The target is a disease resistance R13L4/SHOC-2-like LRR domain-containing protein from Mesangiospermae.

Target sequence: MTTGYILFLSLSTFLSDTHISCRDLGNSNLSGNLVPELGHLEHLQYLELYKNNIQGTVPAELGNLKSLISLDLYNNNITGTIPKELGKLKSLVFLRLNDNRLTGPVPRELTKISNLKVIDVSNNDLCGTIPTSGPFEHIPLSNFDNNPRMEGPELQGLATYDTNC

Starting minibinder: MSEAEKEGQALIKKLKEIAKNAPPEADKVINKTISALMILLADYKSSGEMSDEEFLRQVAEHKEEAKRGIRQVQKETGDKTLEKFN

This is the structural model for those sequences.
């Protein structure tokens, strides 16, 4: 039995459609993996899972959460890449992924989230350049700190040639 | 950086420090406050339409809401580790 399956069952119990937007599961001693089935919670507005022991990857299916305002996974043990499908989160305002073990680039699809006001990806192992268009024009550079393979801000007009990942 | 922006950032920094030692239910109250302040700060910096006075009024409002939340957690749990914040 995987701890990710147990985490999903616990989340389903607490995240019924009538109560999902009101529950904060940060710092709750949770472990296991985020499962793709979380993407079925189409009315979910707040997924607050910061300061737990969550592992595995961020499921691309989280991009199906059309009502999501806040995704907060900071300070876990999450690995893998940031899914480009998160760019589908058109209601997203607040994204914390800092203090994990994320790799790969910051996907350029995130620049298309016009409501995005806060993103923090610091203290990971991300690579490539920092997006500078759309909502990223206002994100402090310190929110990208401590990613040893990051190369700094992208050169204007050259984002399609950012290959050092 | 304006004096108002510095005050907002200093409060966020102070709340992050308090949260390091907070029990879980208080940490949730503090984190909700931090999230709201980060969004408020982003709006203040990007729009140019919010006056320093209005920004600081909202900062103070979030701070007072956090104090009420922490007092409620202390009442329900008997935990006094954050009493100085109130």
């Amino acid at each position: 039995m995987t701890t990710g399956y147990i985490l999903f069952l616990s989340l389903s119990t607490f995240l019924s459609d009538t109560h999902i937007s009101c529950r904060d599961l940060g710092n709750s001693n949770l472990s296991g993996n985020l499962v793709p089935e979380l993407g079925h919670l189409e009315h979910l507005q707040y997924l607050e899972l910061y300061k737990n022991n969550i592992q595995g990857t961020v499921p691309a299916e989280l991009g199906n959460l059309k009502s999501l305002i806040s995704l907060d996974l900071y300070n876990n043990n999450i690995t893998g890449t940031i899914p480009k499908e998160l760019g589908k989160l058109k209601s997203l305002v607040f994204l914390r992924l800092n203090d994990n073990r994320l790799t790969g680039p910051v996907p350029r699809e995130l620049t298309k989230i016009s409501n995005l006001k806060v993103i923090d990806v610091s203290n990971n192992d991300l690579c490539g350049t920092i997006p500078t268009s759309g909502p990223f024009e206002h994100i402090p550079l310190s929110n990208f700190d401590n990613n040893p393979r990051m190369e700094g801000p992208e050169l204007q007009g050259l984002a399609t040639y950012d290959t050092n990942c | 950086m304006s004096e108002a922006e510095k005050e907002g950032q200093a409060l966020i920094k102070k709340l992050k420090e308090i949260a390091k030692n907070a029990p879980p239910e208080a940490d949730k109250v503090i984190n909700k406050t931090i999230s709201a302040l980060m969004i408020l700060l982003a709006d203040y910096k990007s729009s140019g339409e919010m006056s320093d006075e209005e920004f600081l009024r909202q900062v103070a409002e979030h701070k007072e809401e956090a104090k009420r939340g922490i007092r409620q957690v202390q009442k329900e749990t008997g935990d006094k580790t954050l009493e100085k914040f109130n």

All structures and binding effects described here are computed, and none has been tested experimentally.

What happens when the starting binder takes Glu5→Asp + Ala42→Gly? It ranks far worse, so the start remains the template, the best design so far and the basis for the next step. Glu5, in helix 1, has no lasting target contact, while Ala42, in helix 2, rests against target Lys117. Glycine removes that small side chain and tends to loosen helices, a plausible cause, though the variant cannot be placed reliably on the target.

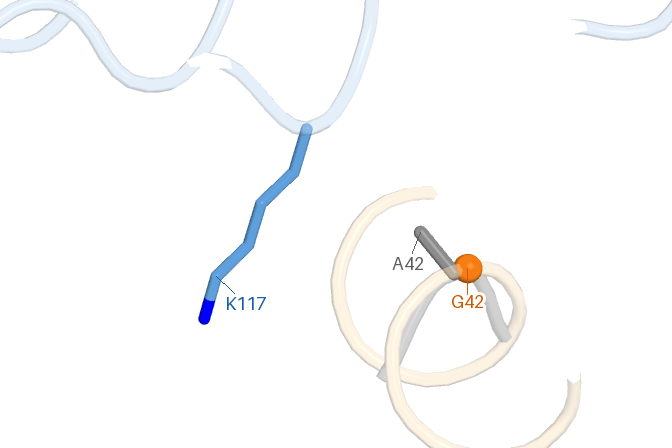
Ala42→Gly near target Lys117, overlaid on the template's pose, with the old side chain gray, the new one orange and target residues blue. The close-ups each come from a single predicted structure, whose polar contacts are dashed; the text counts only contacts that most of the models share.

How does Asn31→Ile + Ser35→Asp fare in helix 2? It underperforms badly in silico. In the template, Asn31 lies against target Tyr50 and hydrogen-bonds to target Arg96, and Ser35 meets target Phe94. Isoleucine's side chain cannot hydrogen-bond, and aspartate would put a charge beside an aromatic ring. Either could explain why no convincing complex emerges.

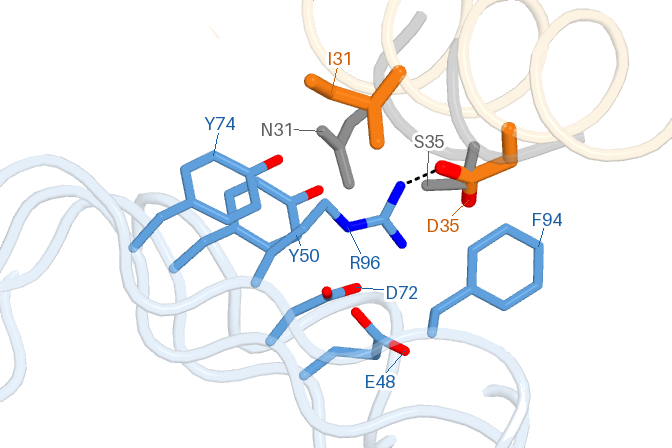
Asn31→Ile + Ser35→Asp, with target residues including Tyr50, Phe94 and Arg96.

What about Lys28→Glu + Met38→Gln, on the same helix? The pair is predicted to destabilize the complex severely, leaving the binder's position uncertain. Lys28 normally leans on target Asp24 and hydrogen-bonds to its backbone, so glutamate may be repelled. Met38 covers target Phe94 and Val118, a hydrophobic patch that probably suits polar glutamine less well.

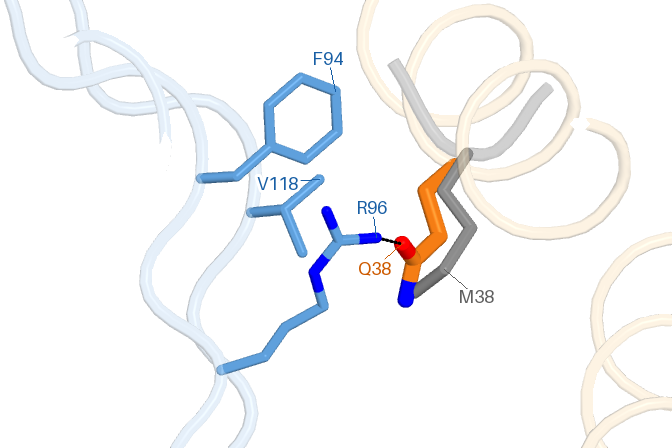
Met38→Gln beside target Phe94, Arg96 and Val118.

Where does Asp27→Ala + Ile39→Val land? It is far inferior by the score, with no dependable binding geometry. Both mutations shorten helix 2 side chains. Alanine cannot keep Asp27's hydrogen bond to target Asn27 or its salt bridge with target Lys51. Valine stays hydrophobic but may fall short of target Val93 and Phe94, which Ile39 reaches.

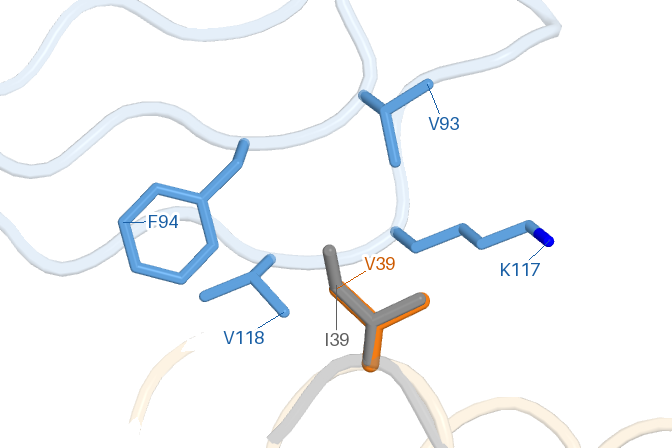
Ile39→Val overlaid on the template's pose, near target Val93, Phe94, Lys117 and Val118.

What does Ala19→Asp + Pro24→Ala do? It outperforms the start in silico and becomes the template. Ala19, in helix 1, only grazes target Lys51. Asp19 settles against that lysine, forming a salt bridge and a backbone hydrogen bond, and also hydrogen-bonds to target Tyr74. Binder position 24, in helix 2, just brushes target Asn27 before and after. The new polar contacts are the likelier explanation, though the mutations are not tested separately.

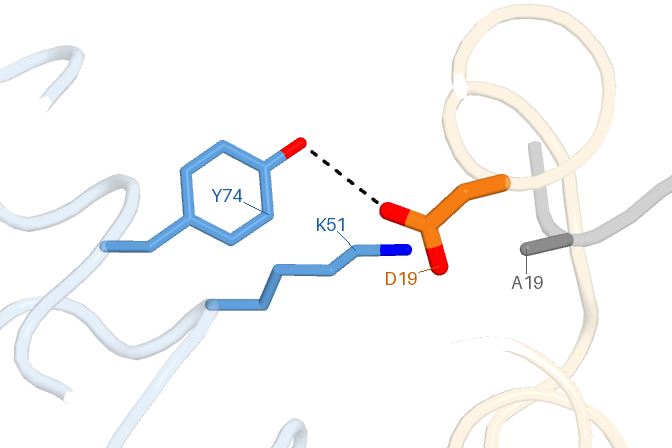
Ala19→Asp with target Lys51 and Tyr74.

How does this template respond to Ile39→Met + Ala42→Trp? The variant ranks worse and is set aside. Met39 keeps target Phe94 but trades Val93 for Lys117, while Trp42 reaches target His138 as well as Lys117. Elsewhere, binder Asn31 gains a hydrogen bond to target Tyr74, but binder Met38 and Asp43 lose their packing against Phe94 and Lys117, respectively. The added bulk may buy new contacts at the expense of the existing fit.

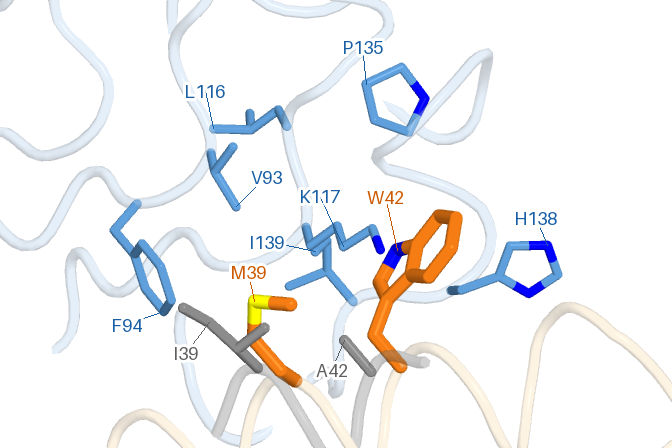
Ile39→Met + Ala42→Trp amid target residues including Val93, Phe94, Lys117 and His138.

What follows from Asp19→Tyr + Ala24→Val? A large predicted destabilization follows, and the binder has no well-defined placement. Tyrosine is bulky and neutral, so it cannot reproduce Asp19's salt bridge with target Lys51. Ala24 has little contact to lose, but valine is less comfortable in a helix and may add to the cost.

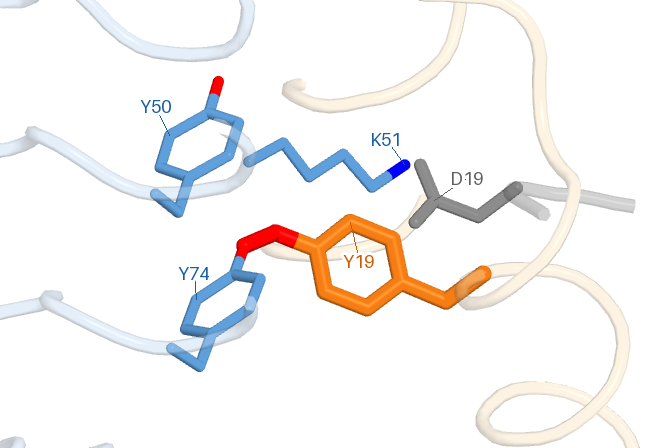
Asp19→Tyr near target Tyr50, Lys51 and Tyr74.

How does Asp27→Ser + Lys45→Leu compare with the template? It ranks far worse, and its modeled complex is unreliable. Serine is shorter than Asp27 and lacks the charge to pair with target Lys51. Lys45, late in helix 2, only skims target His138 and Pro140, so suspicion falls mainly on position 27.

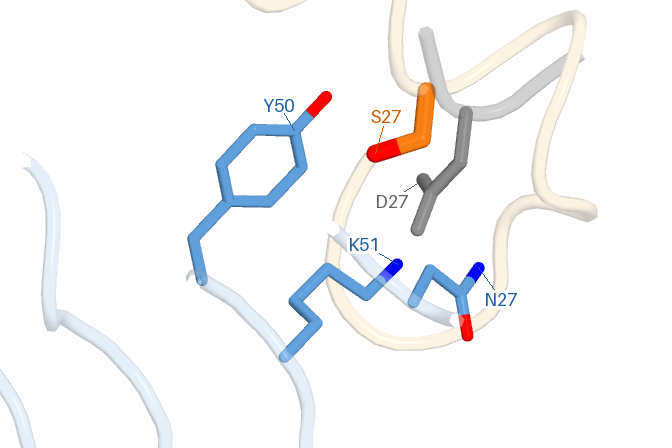
Asp27→Ser alongside target Asn27, Tyr50 and Lys51.

What is the effect of Lys16→Arg + Ser35→Tyr? This step underperforms heavily in silico, yielding no clear docking arrangement. Lys16, in helix 1, makes marginal contact with target Asp120, and arginine preserves its charge. The more drastic change is at binder position 35, where a tyrosine ring may not fit the space serine occupies against target Phe94.

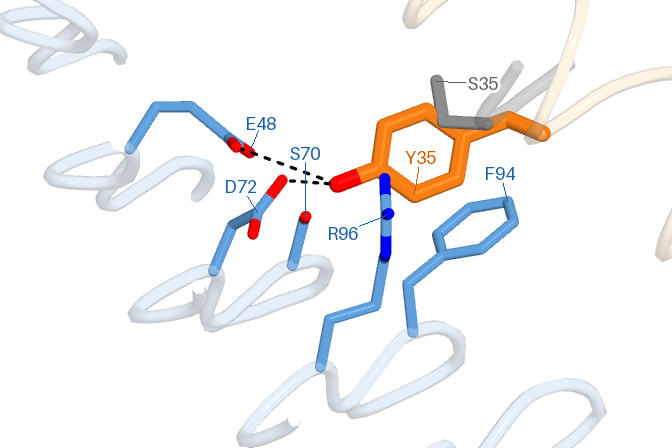
Ser35→Tyr with target Glu48, Ser70, Asp72, Phe94 and Arg96.

And Leu11→Ile + Phe85→Leu, in helices 1 and 4? This variant is superior by the score, and both mutations join the template. Neither position has a persistent target contact before or after, so the contacts do not explain the gain. A change in the binder's own hydrophobic packing is one possibility.

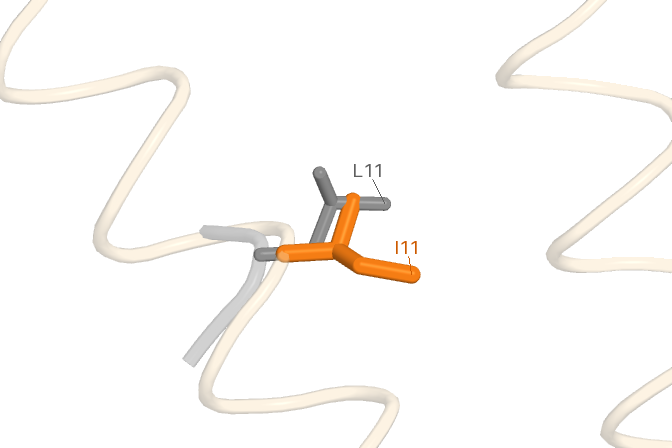
Leu11→Ile, with no target residue close enough to be drawn.

What comes of Lys20→Thr + Ala42→Glu? The design ranks far below the new template. Lys20, in helix 1, hardly meets target Lys51, while Ala42 sits against target Lys117. Glutamate might seem a natural partner for Lys117, yet no trustworthy complex is predicted. Glycine, tryptophan and glutamate have now all appeared at position 42 in losing pairs, which suggests, without proving, that alanine's size suits the spot.

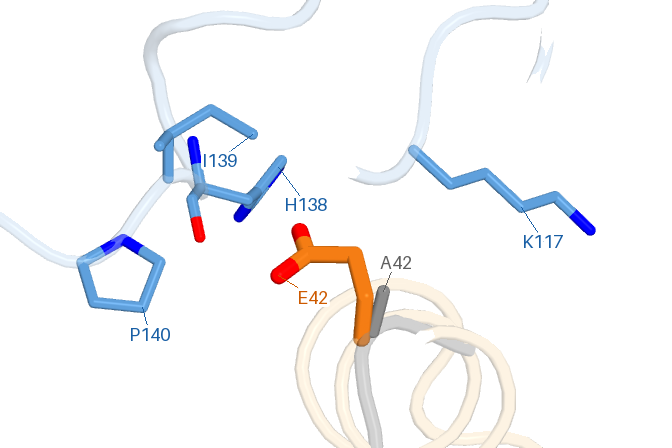
Ala42→Glu overlaid on the template's pose, near target Lys117, His138, Ile139 and Pro140.

How do things stand with Lys28→Asn + Lys45→Tyr? The result is greatly inferior by the score, and its binding mode is unresolved. Asparagine loses Lys28's positive charge and may be too short to reach the backbone of target Asp24. Lys45 has only a glancing contact with target Pro140, though a ring there could bring problems of its own.

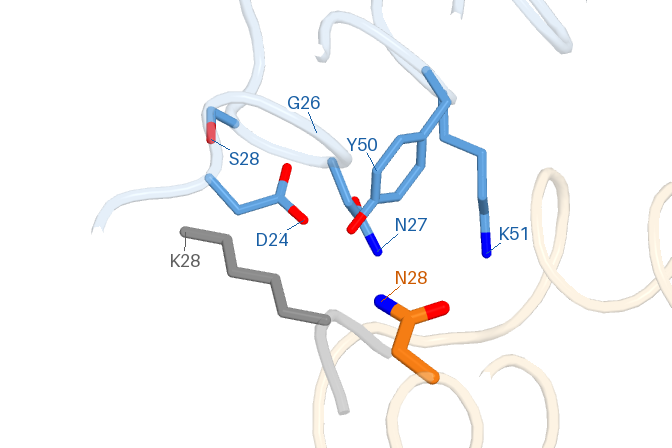
Lys28→Asn overlaid on the template's pose, with target residues including Asp24, Gly26 and Asn27.

Where does Ala24→Met + Lys28→His rank? It ranks far worse, again without a credible placement. Ala24 is at the very edge of contact with target Asn27, so methionine has little to displace. Histidine is shorter than lysine and mostly neutral, and, like glutamate and asparagine, it may be a poor substitute beside target Asp24.

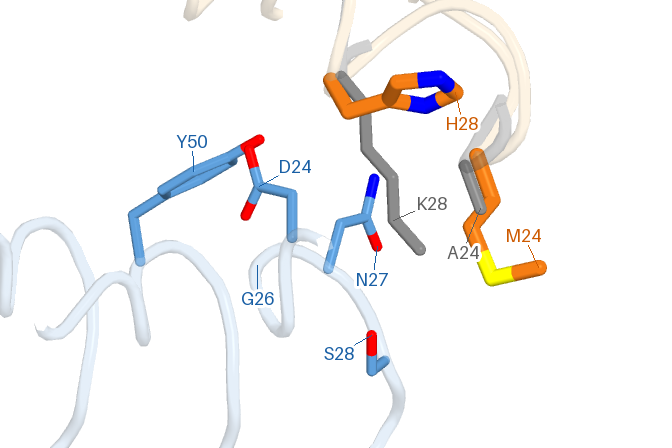
Ala24→Met + Lys28→His overlaid on the template's pose, near target Asp24, Gly26, Asn27, Ser28 and Tyr50.

What happens with Ala24→Pro + Met38→Gln? It is predicted to destabilize the complex greatly. Pro24, the starting residue, grazes target Asn27 just as alanine does. Gln38 keeps target Val118 and hydrogen-bonds to target Arg96, but gives up Phe94. Binder Gln9 gains a hydrogen bond to target Ser142, and binder Lys16 a salt bridge with target Asp120. Meanwhile, Asp27 loses its hydrogen bond to target Asn27, and Ile39 and Asp43 stop packing against target Val93 and Lys117, respectively. The new polar contacts apparently do not repay these losses.

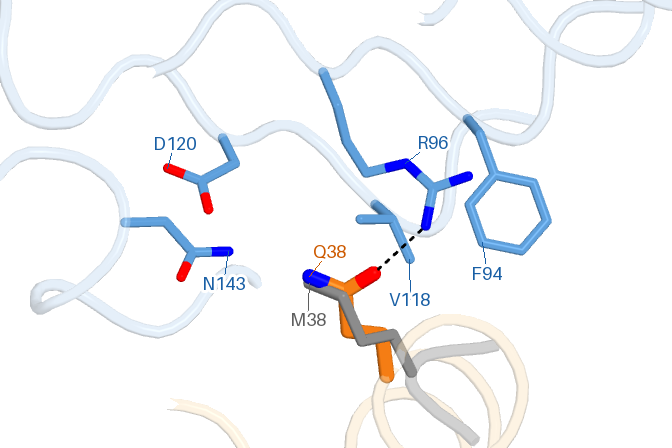
Met38→Gln among target Phe94, Arg96, Val118, Asp120 and Asn143.

How does Asp27→Ser + Ser35→Ile perform? It underperforms by a wide margin in silico, with no settled position on the target. Serine again removes the charge that pairs with target Lys51. Isoleucine is hydrophobic, but its branched side chain may crowd target Phe94, consistent with the losses that accompany the other larger residues at binder position 35.

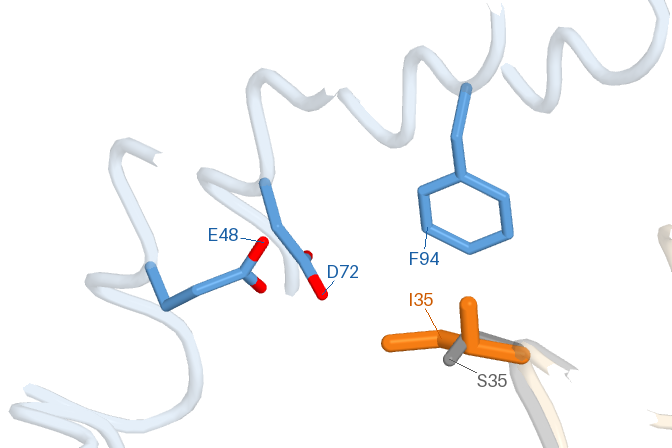
Ser35→Ile overlaid on the template's pose, beside target Glu48, Asp72 and Phe94.

The best design of the series carries Leu11→Ile + Ala19→Asp + Pro24→Ala + Phe85→Leu. It ranks far better than the start, and its interface is predicted with confidence.

Final sequence: MSEAEKEGQAIIKKLKEIDKNAPAEADKVINKTISALMILLADYKSSGEMSDEEFLRQVAEHKEEAKRGIRQVQKETGDKTLEKLN

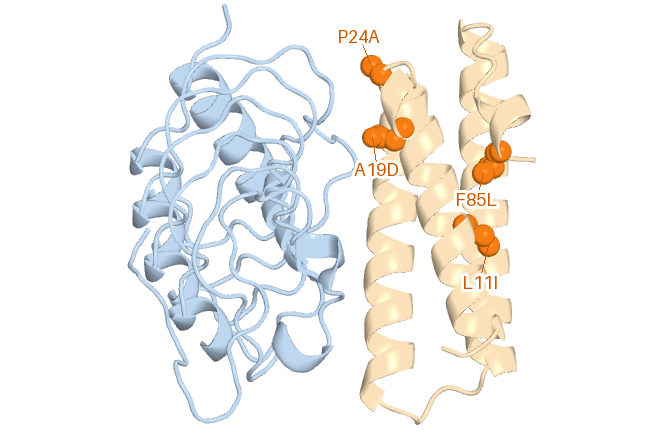
The final complex, with the target pale blue, the binder pale orange and the side chains that differ from the start as orange spheres.

For this target, the predictions favor an interface carried by binder helix 2, with help from position 19 in helix 1. At one end, they favor the acidic Asp19 and Asp27 around target Lys51, and a long, positive Lys28 at target Asp24. In the middle, polar Asn31 meets target Tyr50 and Arg96, small Ser35 fits against target Phe94, and hydrophobic Met38 and Ile39 cover target Val93, Phe94 and Val118. At the other end, compact Ala42 and acidic Asp43 engage target Lys117, while Ser46 rests on target His138.

Because every step pairs two mutations, the lessons for single positions remain inferences. The predictions argue against removing the charges at binder positions 19, 27 and 28, enlarging 35 or 42, putting glycine at 42, making 31 hydrophobic or 38 polar, and reshaping Ile39. They also favor keeping Ile11 and Leu85 together, although neither has a steady contact with the target.